# Mutational analysis of a minibinder designed against YlbF

The target was a Caldanaerobius protein annotated as the cell fate regulator YlbF, of the YheA/YmcA/DUF963 family. The binding site was almost entirely helical, offering aromatic and aliphatic side chains alongside charged ones. The starting design was a 64-residue minibinder with four helices.

Target sequence: MVNVHDAAYALASAIENCEEYKRLVEAKKKIEANPKNKEMLQDFHQKQLNYQTKQMMGEKADEELKQLQNLYRVLSMNMDLNEYLQAEYSFSTLVADVYKIIGDVLEKVRM

Starting binder: ESFFEFNKRLVESGRPKEAKALFKIFLRSGLIPFEEMQRWVEEALKDPRLREVYERALREVLND

Structure prediction before any mutation:
């Protein structure tokens, strides 16, 4: 009776209706309503990606890490940006839990 | 267990292609908490298998 694809769509629907997702969507709307906050968050995410890339390629990235740490502190002091960061963490944890559940099934078939 | 720790287990169990695919999903979605990012970097630098997967995922996302 239960089709795996139907269950996957039901899971996606459940994710869209959970409190963690709703919190993140609302936090994102407040960020997007403020161009300065939107730009700061976009800049922060880009700097994270740049830092990670440098580290993996064996490049020295001490300056980039210092910039990220300072920027993170500034973002955390802003009420809307801090709420977004908290909502982002909460939702990422939920998504990770979902992937773990699926991954545990895949591990059972591994030789 | 964090997503990185699960992804690390995939690599250690011989499933690096799956690990890369999942890593790219998180990178593209922007769901990498700052507190987790530094741990991800540190662990990847300790293990050449993880580093290769992480580097390839990053390169592919950047080339989008």

All structures and outcomes were computed by prediction, and none was measured in an experiment. Each candidate carried a mutation in the binder and was compared with the baseline, the best design up to that point.

## 1. G30->L

G30->L lowered predicted affinity and was not kept. The glycine lay in a binder loop and only grazed target E88, while the leucine candidate could not be placed reliably. Glycine allows backbone angles that are costly for other residues, and the loop may have needed that freedom.

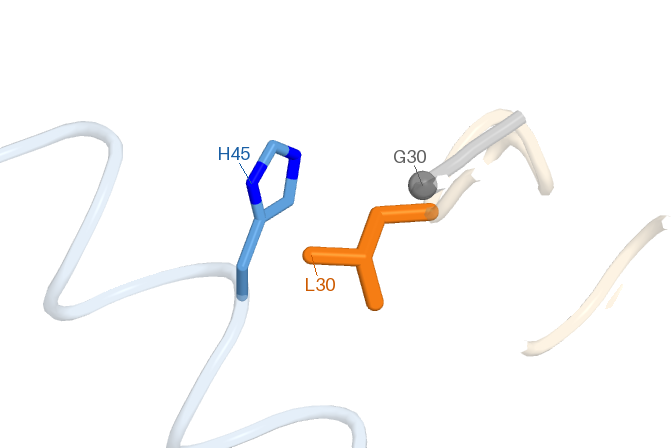
G30->L near target H45, with the old side chain in gray, the new one in orange and target residues in blue. These views use one predicted model apiece and draw its polar contacts as dashes; the discussion ignores those that don't recur across predictions.

## 2. F6->Y

With F6->Y, predicted binding was much stronger, and this candidate became the baseline. In binder helix 1, the phenylalanine had rested on target G103, whereas the tyrosine lay against target K100. Binder G14 gained a backbone hydrogen bond to target R110, and binder R15 gained a hydrogen bond to the target G103 backbone and a salt bridge with target E107. Binder R51 and L62 lost contact with target M56 and T53, respectively. The hydroxyl may have suited this partly charged surface and helped seat the following loop.

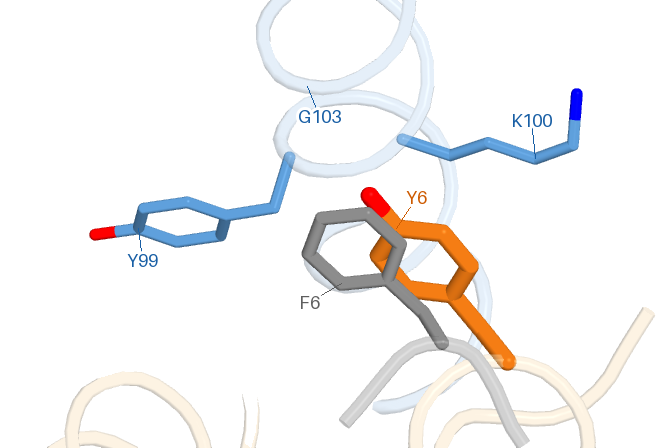
F6->Y with target Y99, K100 and G103.

## 3. E36->K

E36->K had a large negative predicted effect and was discarded. In the baseline, this helix 3 glutamate lay against target Y89 and hydrogen-bonded to it. Lysine reversed the charge and could not accept a bond from the tyrosine hydroxyl, which may explain why no dependable complex emerged.

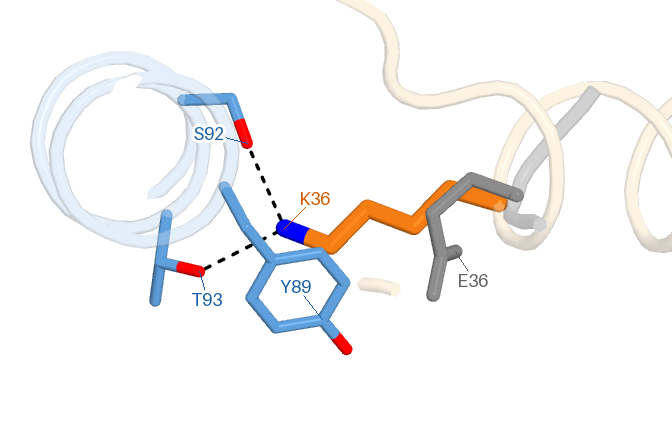
E36->K with target Y89, S92 and T93.

## 4. R51->Y

Predicted binding was essentially unchanged by R51->Y, so arginine was retained. In helix 4, it had only brushed target G58. The tyrosine contacted target M56 and hydrogen-bonded to its backbone, and binder E55 also reached M56. These added contacts brought no evident benefit.

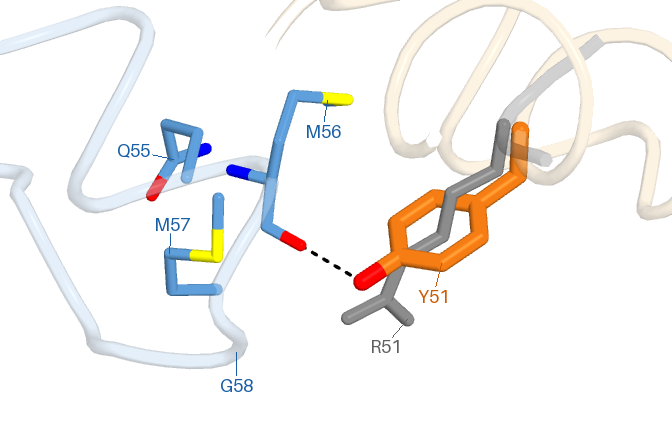
R51->Y with target Q55, M56, M57 and G58.

## 5. E1->F

The modelled interaction became much weaker with E1->F, and the baseline stood. The N-terminal glutamate had lain against target K100, but phenylalanine settled on target Y99. Binder Y6 moved from target K100 to L106, and binder G14 lost its bond to target R110, although binder V41 gained contact with target M56. Removing an acidic group beside the lysine may have unsettled helix 1.

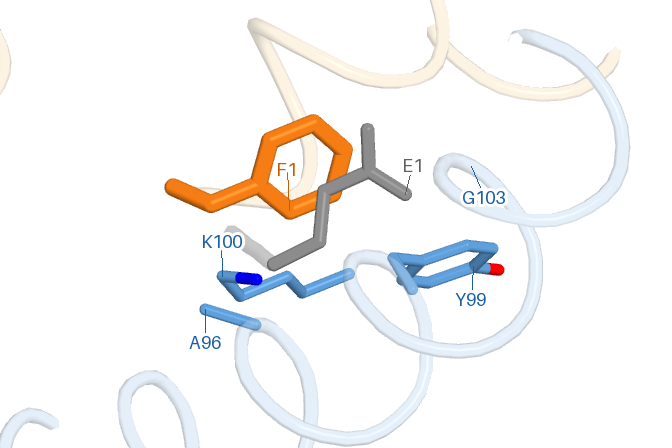
E1->F with target A96, Y99, K100 and G103, the old binder overlaid on the new pose.

## 6. F34->L

F34->L sharply reduced predicted binding and was rejected. The phenylalanine, at the start of helix 3, had nestled among target F44, L68, Q69 and Y72. With leucine, the binding geometry was uncertain. The smaller, nonaromatic side chain probably could not fill this largely hydrophobic pocket.

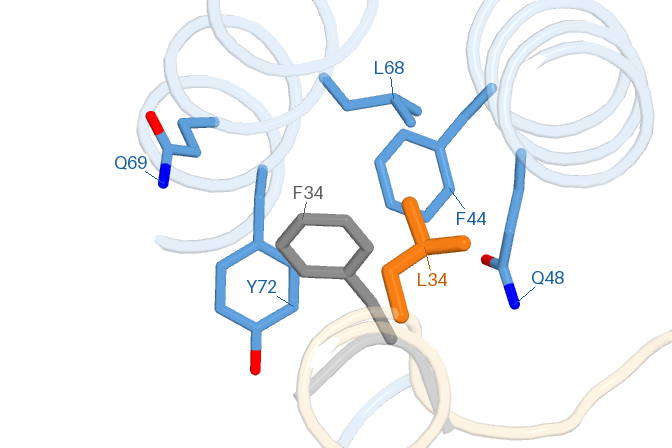
F34->L with target F44, Q48, L68, Q69 and Y72, the variant overlaid on the earlier pose.

## 7. Y54->F

Predicted affinity was far lower for Y54->F, which was set aside. The helix 4 tyrosine touched target Q52 only lightly in the baseline, yet the phenylalanine candidate had no reliable placement. The hydrogen bond between Y54 and Q52 in the starting design suggested a role for the hydroxyl, but the baseline contacts did not explain so large a loss.

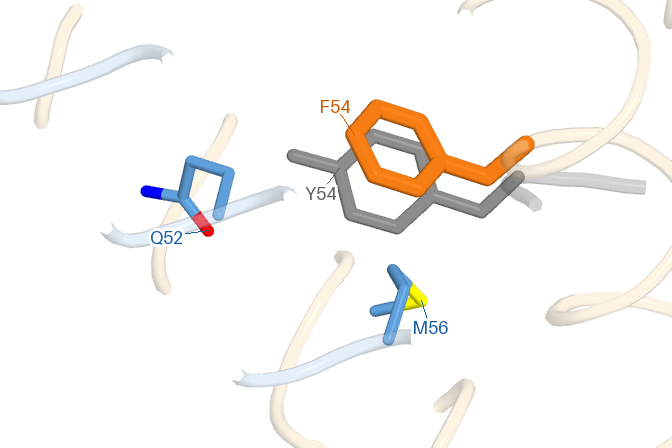
Y54->F with target Q52 and M56.

## 8. I25->R

For I25->R, the predicted effect was strongly negative, and isoleucine stayed. This helix 2 residue had pressed against target Y99, whereas the arginine candidate yielded no trustworthy complex. A long, charged side chain was probably a poor substitute for compact hydrophobic bulk beside the ring.

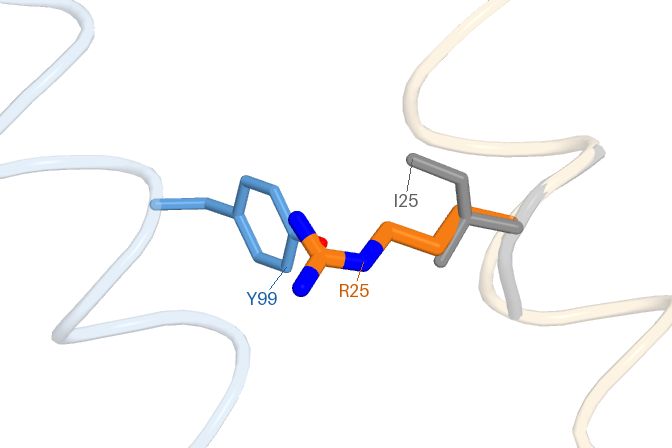
I25->R with target Y99, the variant overlaid on the earlier pose.

## 9. S13->Y

S13->Y made predicted binding much weaker and was dropped. The serine, at the end of helix 1, had only marginal contact with target R110, and the tyrosine candidate could not be positioned with confidence. A large ring may have crowded the neighbouring binder loop, though the contacts did not establish this.

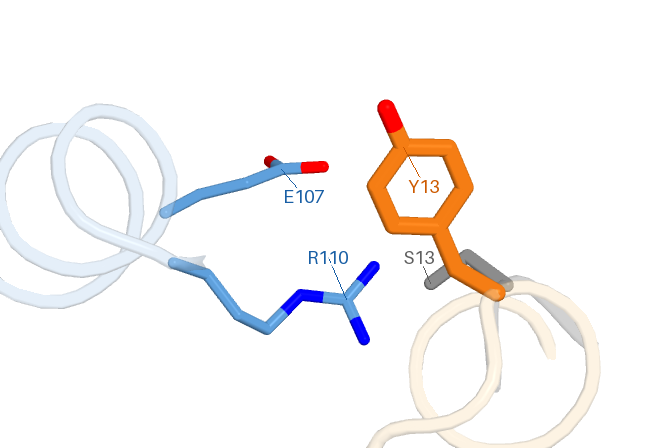
S13->Y with target E107 and R110, the variant overlaid on the earlier pose.

## 10. Y6->L

Predicted affinity fell steeply with Y6->L, so tyrosine remained. In place of the contact with target K100, leucine merely skimmed target G103 and L106. The hydrogen bonds from binder G14 and R15 disappeared, as did the packing of R15 on target E107. New contacts from binder L27 to target L49, and from binder V41 to target Q52 and M56, did not compensate. Tyrosine had now surpassed both phenylalanine and leucine, suggesting that hydrophobicity alone was insufficient here.

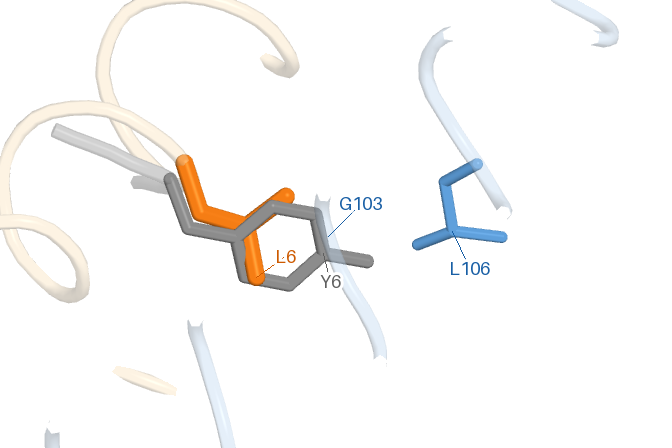
Y6->L with target G103 and L106, the old binder overlaid on the new pose.

## 11. I25->T

I25->T greatly weakened the modelled interaction and was not adopted. Unlike isoleucine, threonine kept no consistent contact with target Y99 or any other target residue. Binder R15 also lost its packing on target R110, and binder Q38 its hydrogen bond to target Q69. Together with the arginine result, this suggested that the position needed a sizeable nonpolar side chain.

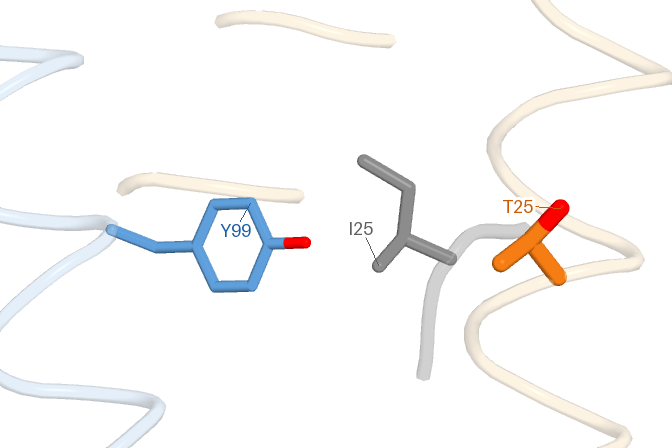
I25->T with target Y99.

## 12. L31->I

Predicted binding was greatly reduced by L31->I, leaving the baseline in place. The loop leucine had contacted target F91 and made a backbone hydrogen bond to target S92. Isoleucine touched both but lacked that bond. Binder F26 also parted from target Y99, and binder Q38 lost its bond to target Q69. Branching closer to the backbone may have distorted the loop.

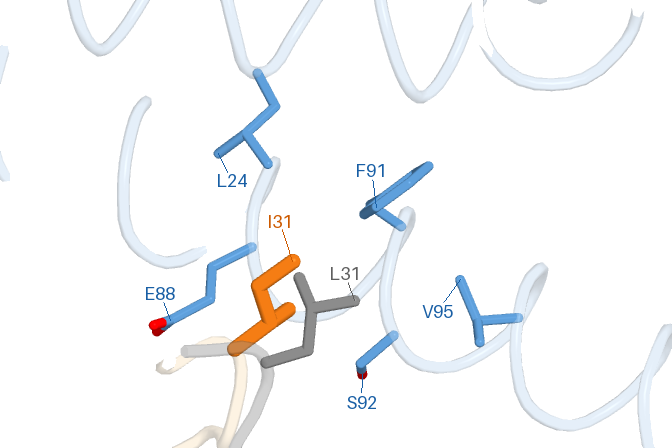
L31->I with target L24, E88, F91, S92 and V95.

## 13. M37->F

The M37->F candidate had lower predicted affinity and was not carried forward. In helix 3, methionine had spanned target Q48, Y51 and Q52. Phenylalanine kept Y51 and Q52 but missed Q48, and the bond between binder Q38 and target Q69 was lost. A flexible chain probably followed this surface better than a rigid ring.

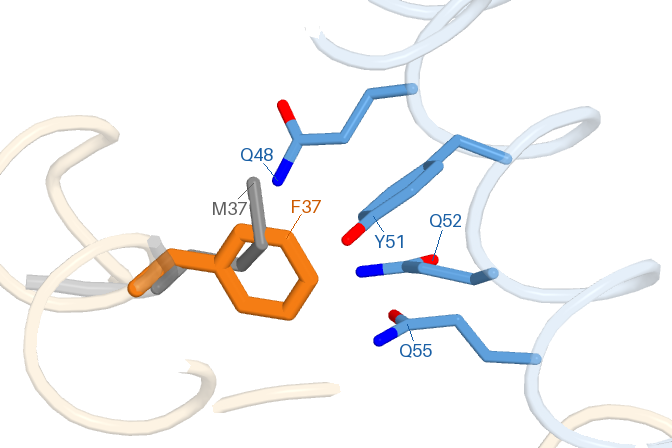
M37->F with target Q48, Y51, Q52 and Q55.

## 14. E35->P

E35->P improved predicted binding and joined Y6 in the new baseline. The glutamate had rested on target Y72, while proline contacted both Y72 and Y89. Binder P33 gained contact with target E88, binder F34 reached target Q48, and binder R39 hydrogen-bonded to target Y89. Proline is well tolerated in the first turn of a helix and packs well against aromatic rings, so it may have both steadied helix 3 and improved its fit.

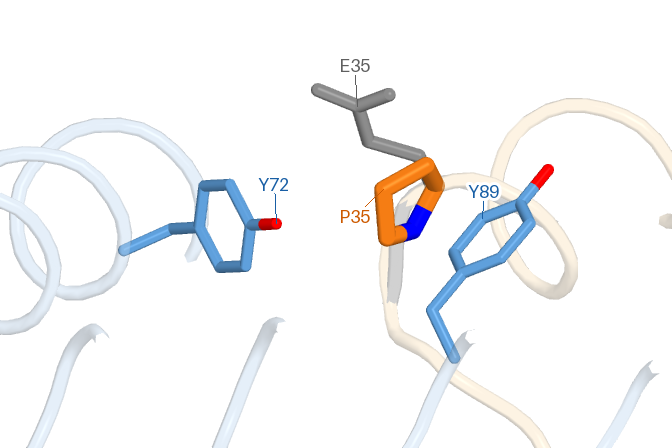
E35->P with target Y72 and Y89.

## 15. L62->A

L62->A left predicted binding about the same and was not retained. Near the end of helix 4, leucine had touched target T53, whereas alanine had no persistent partner. Binder R51 gained contact with target M56, and binder P35 lost contact with target Y89. The leucine's peripheral contact appeared dispensable.

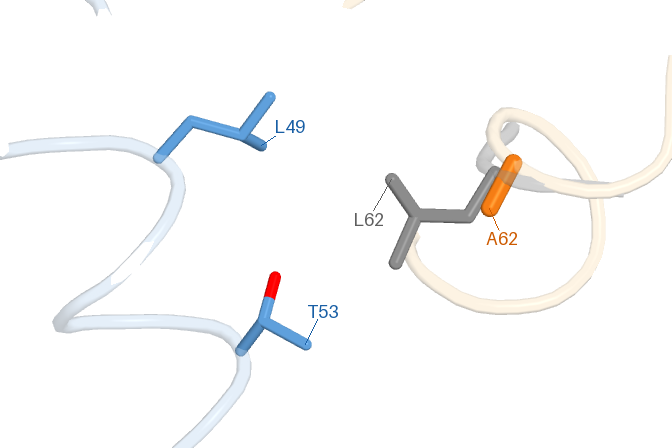
L62->A with target L49 and T53.

## 16. E36->V

With E36->V, predicted affinity was much lower, and glutamate was kept. Its packing and hydrogen bond with target Y89 gave way to an uncertain binding arrangement. Neutral valine had thus fared poorly, as had lysine, pointing to loss of the carboxylate as a likely shared cause.

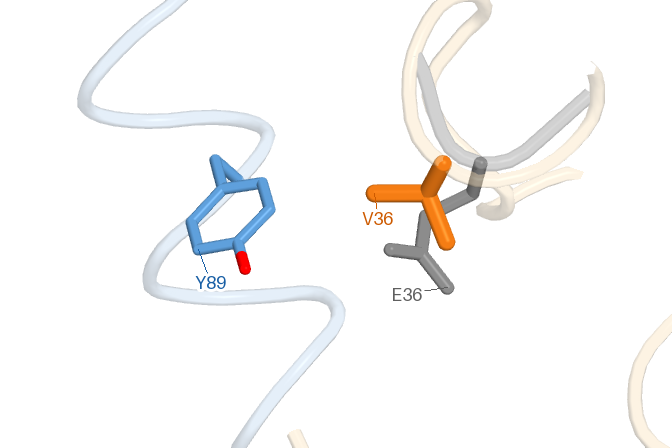
E36->V with target Y89.

## 17. F4->I

The modelled interaction became stronger with F4->I, and the mutation was adopted. Neither side chain at this helix 1 position made lasting contact with the target. Elsewhere, binder F3 gained contact with target A96, and binder R9 formed a salt bridge with target D104. Binder L31 gained packing on target S92 as binder F26 lost it, and binder E18 no longer lay close to the like-charged target E107. The benefit was presumably indirect, perhaps through a shift in helix 1.

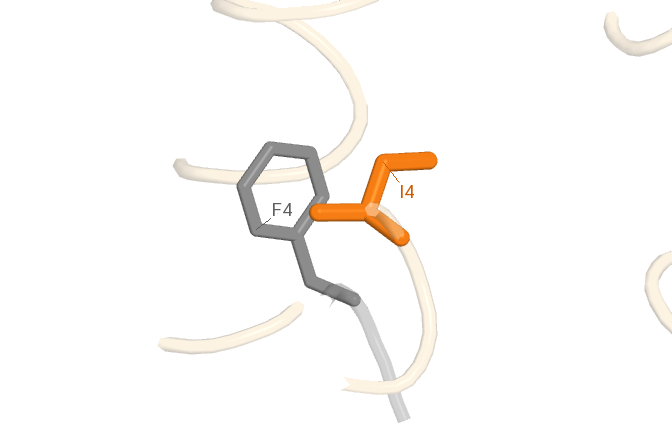
F4->I, with no target residue close enough to be drawn.

## The final design and what the target favored

The best design carried F4->I + F6->Y + E35->P. Its predicted binding was much stronger than that of the starting design, and its interface was modelled with confidence.

Final binder: ESFIEYNKRLVESGRPKEAKALFKIFLRSGLIPFPEMQRWVEEALKDPRLREVYERALREVLND

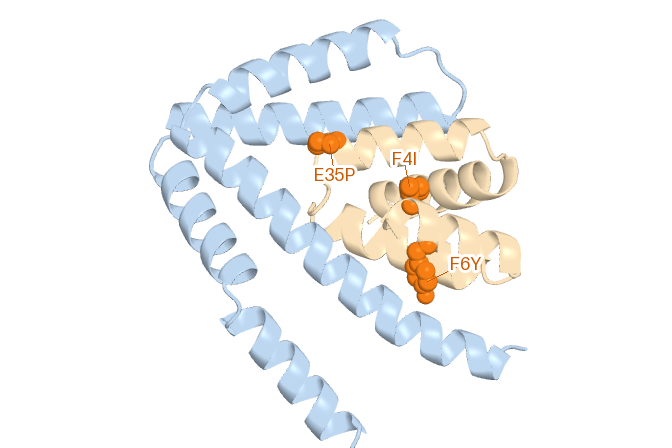
The final complex, with the target in pale blue, the binder in pale orange and side chains that differ from the start as orange spheres.

The predictions favored a closely fitted centre, with aromatic binder F34 in the pocket of target F44, L68, Q69 and Y72. Beside it, they favored binder P35 against target Y72 and Y89, acidic binder E36 bonded to Y89, and flexible binder M37 across target Q48, Y51 and Q52. The preceding binder loop did best with glycine at 30 and leucine at 31, the latter meeting target F91 and S92.

Along the target helix bearing Y99 and K100, the preferred binder residues were nonpolar I25 against Y99, and E1 and Y6 against K100, with the smaller I4 away from the interface. Binder R9 and R15 supplied salt bridges to target D104 and E107, though neither was mutated. In binder helix 4, tyrosine was preferred at 54 near target Q52, while positions 51 and 62 tolerated the substitutions tried.

The predictions argued against shrinking binder F34, putting polar residues at 25, removing the carboxylate at 36 or the hydroxyl at 6 or 54, branching nearer the backbone at 31, and adding bulk at 1, 13, 30 or 37.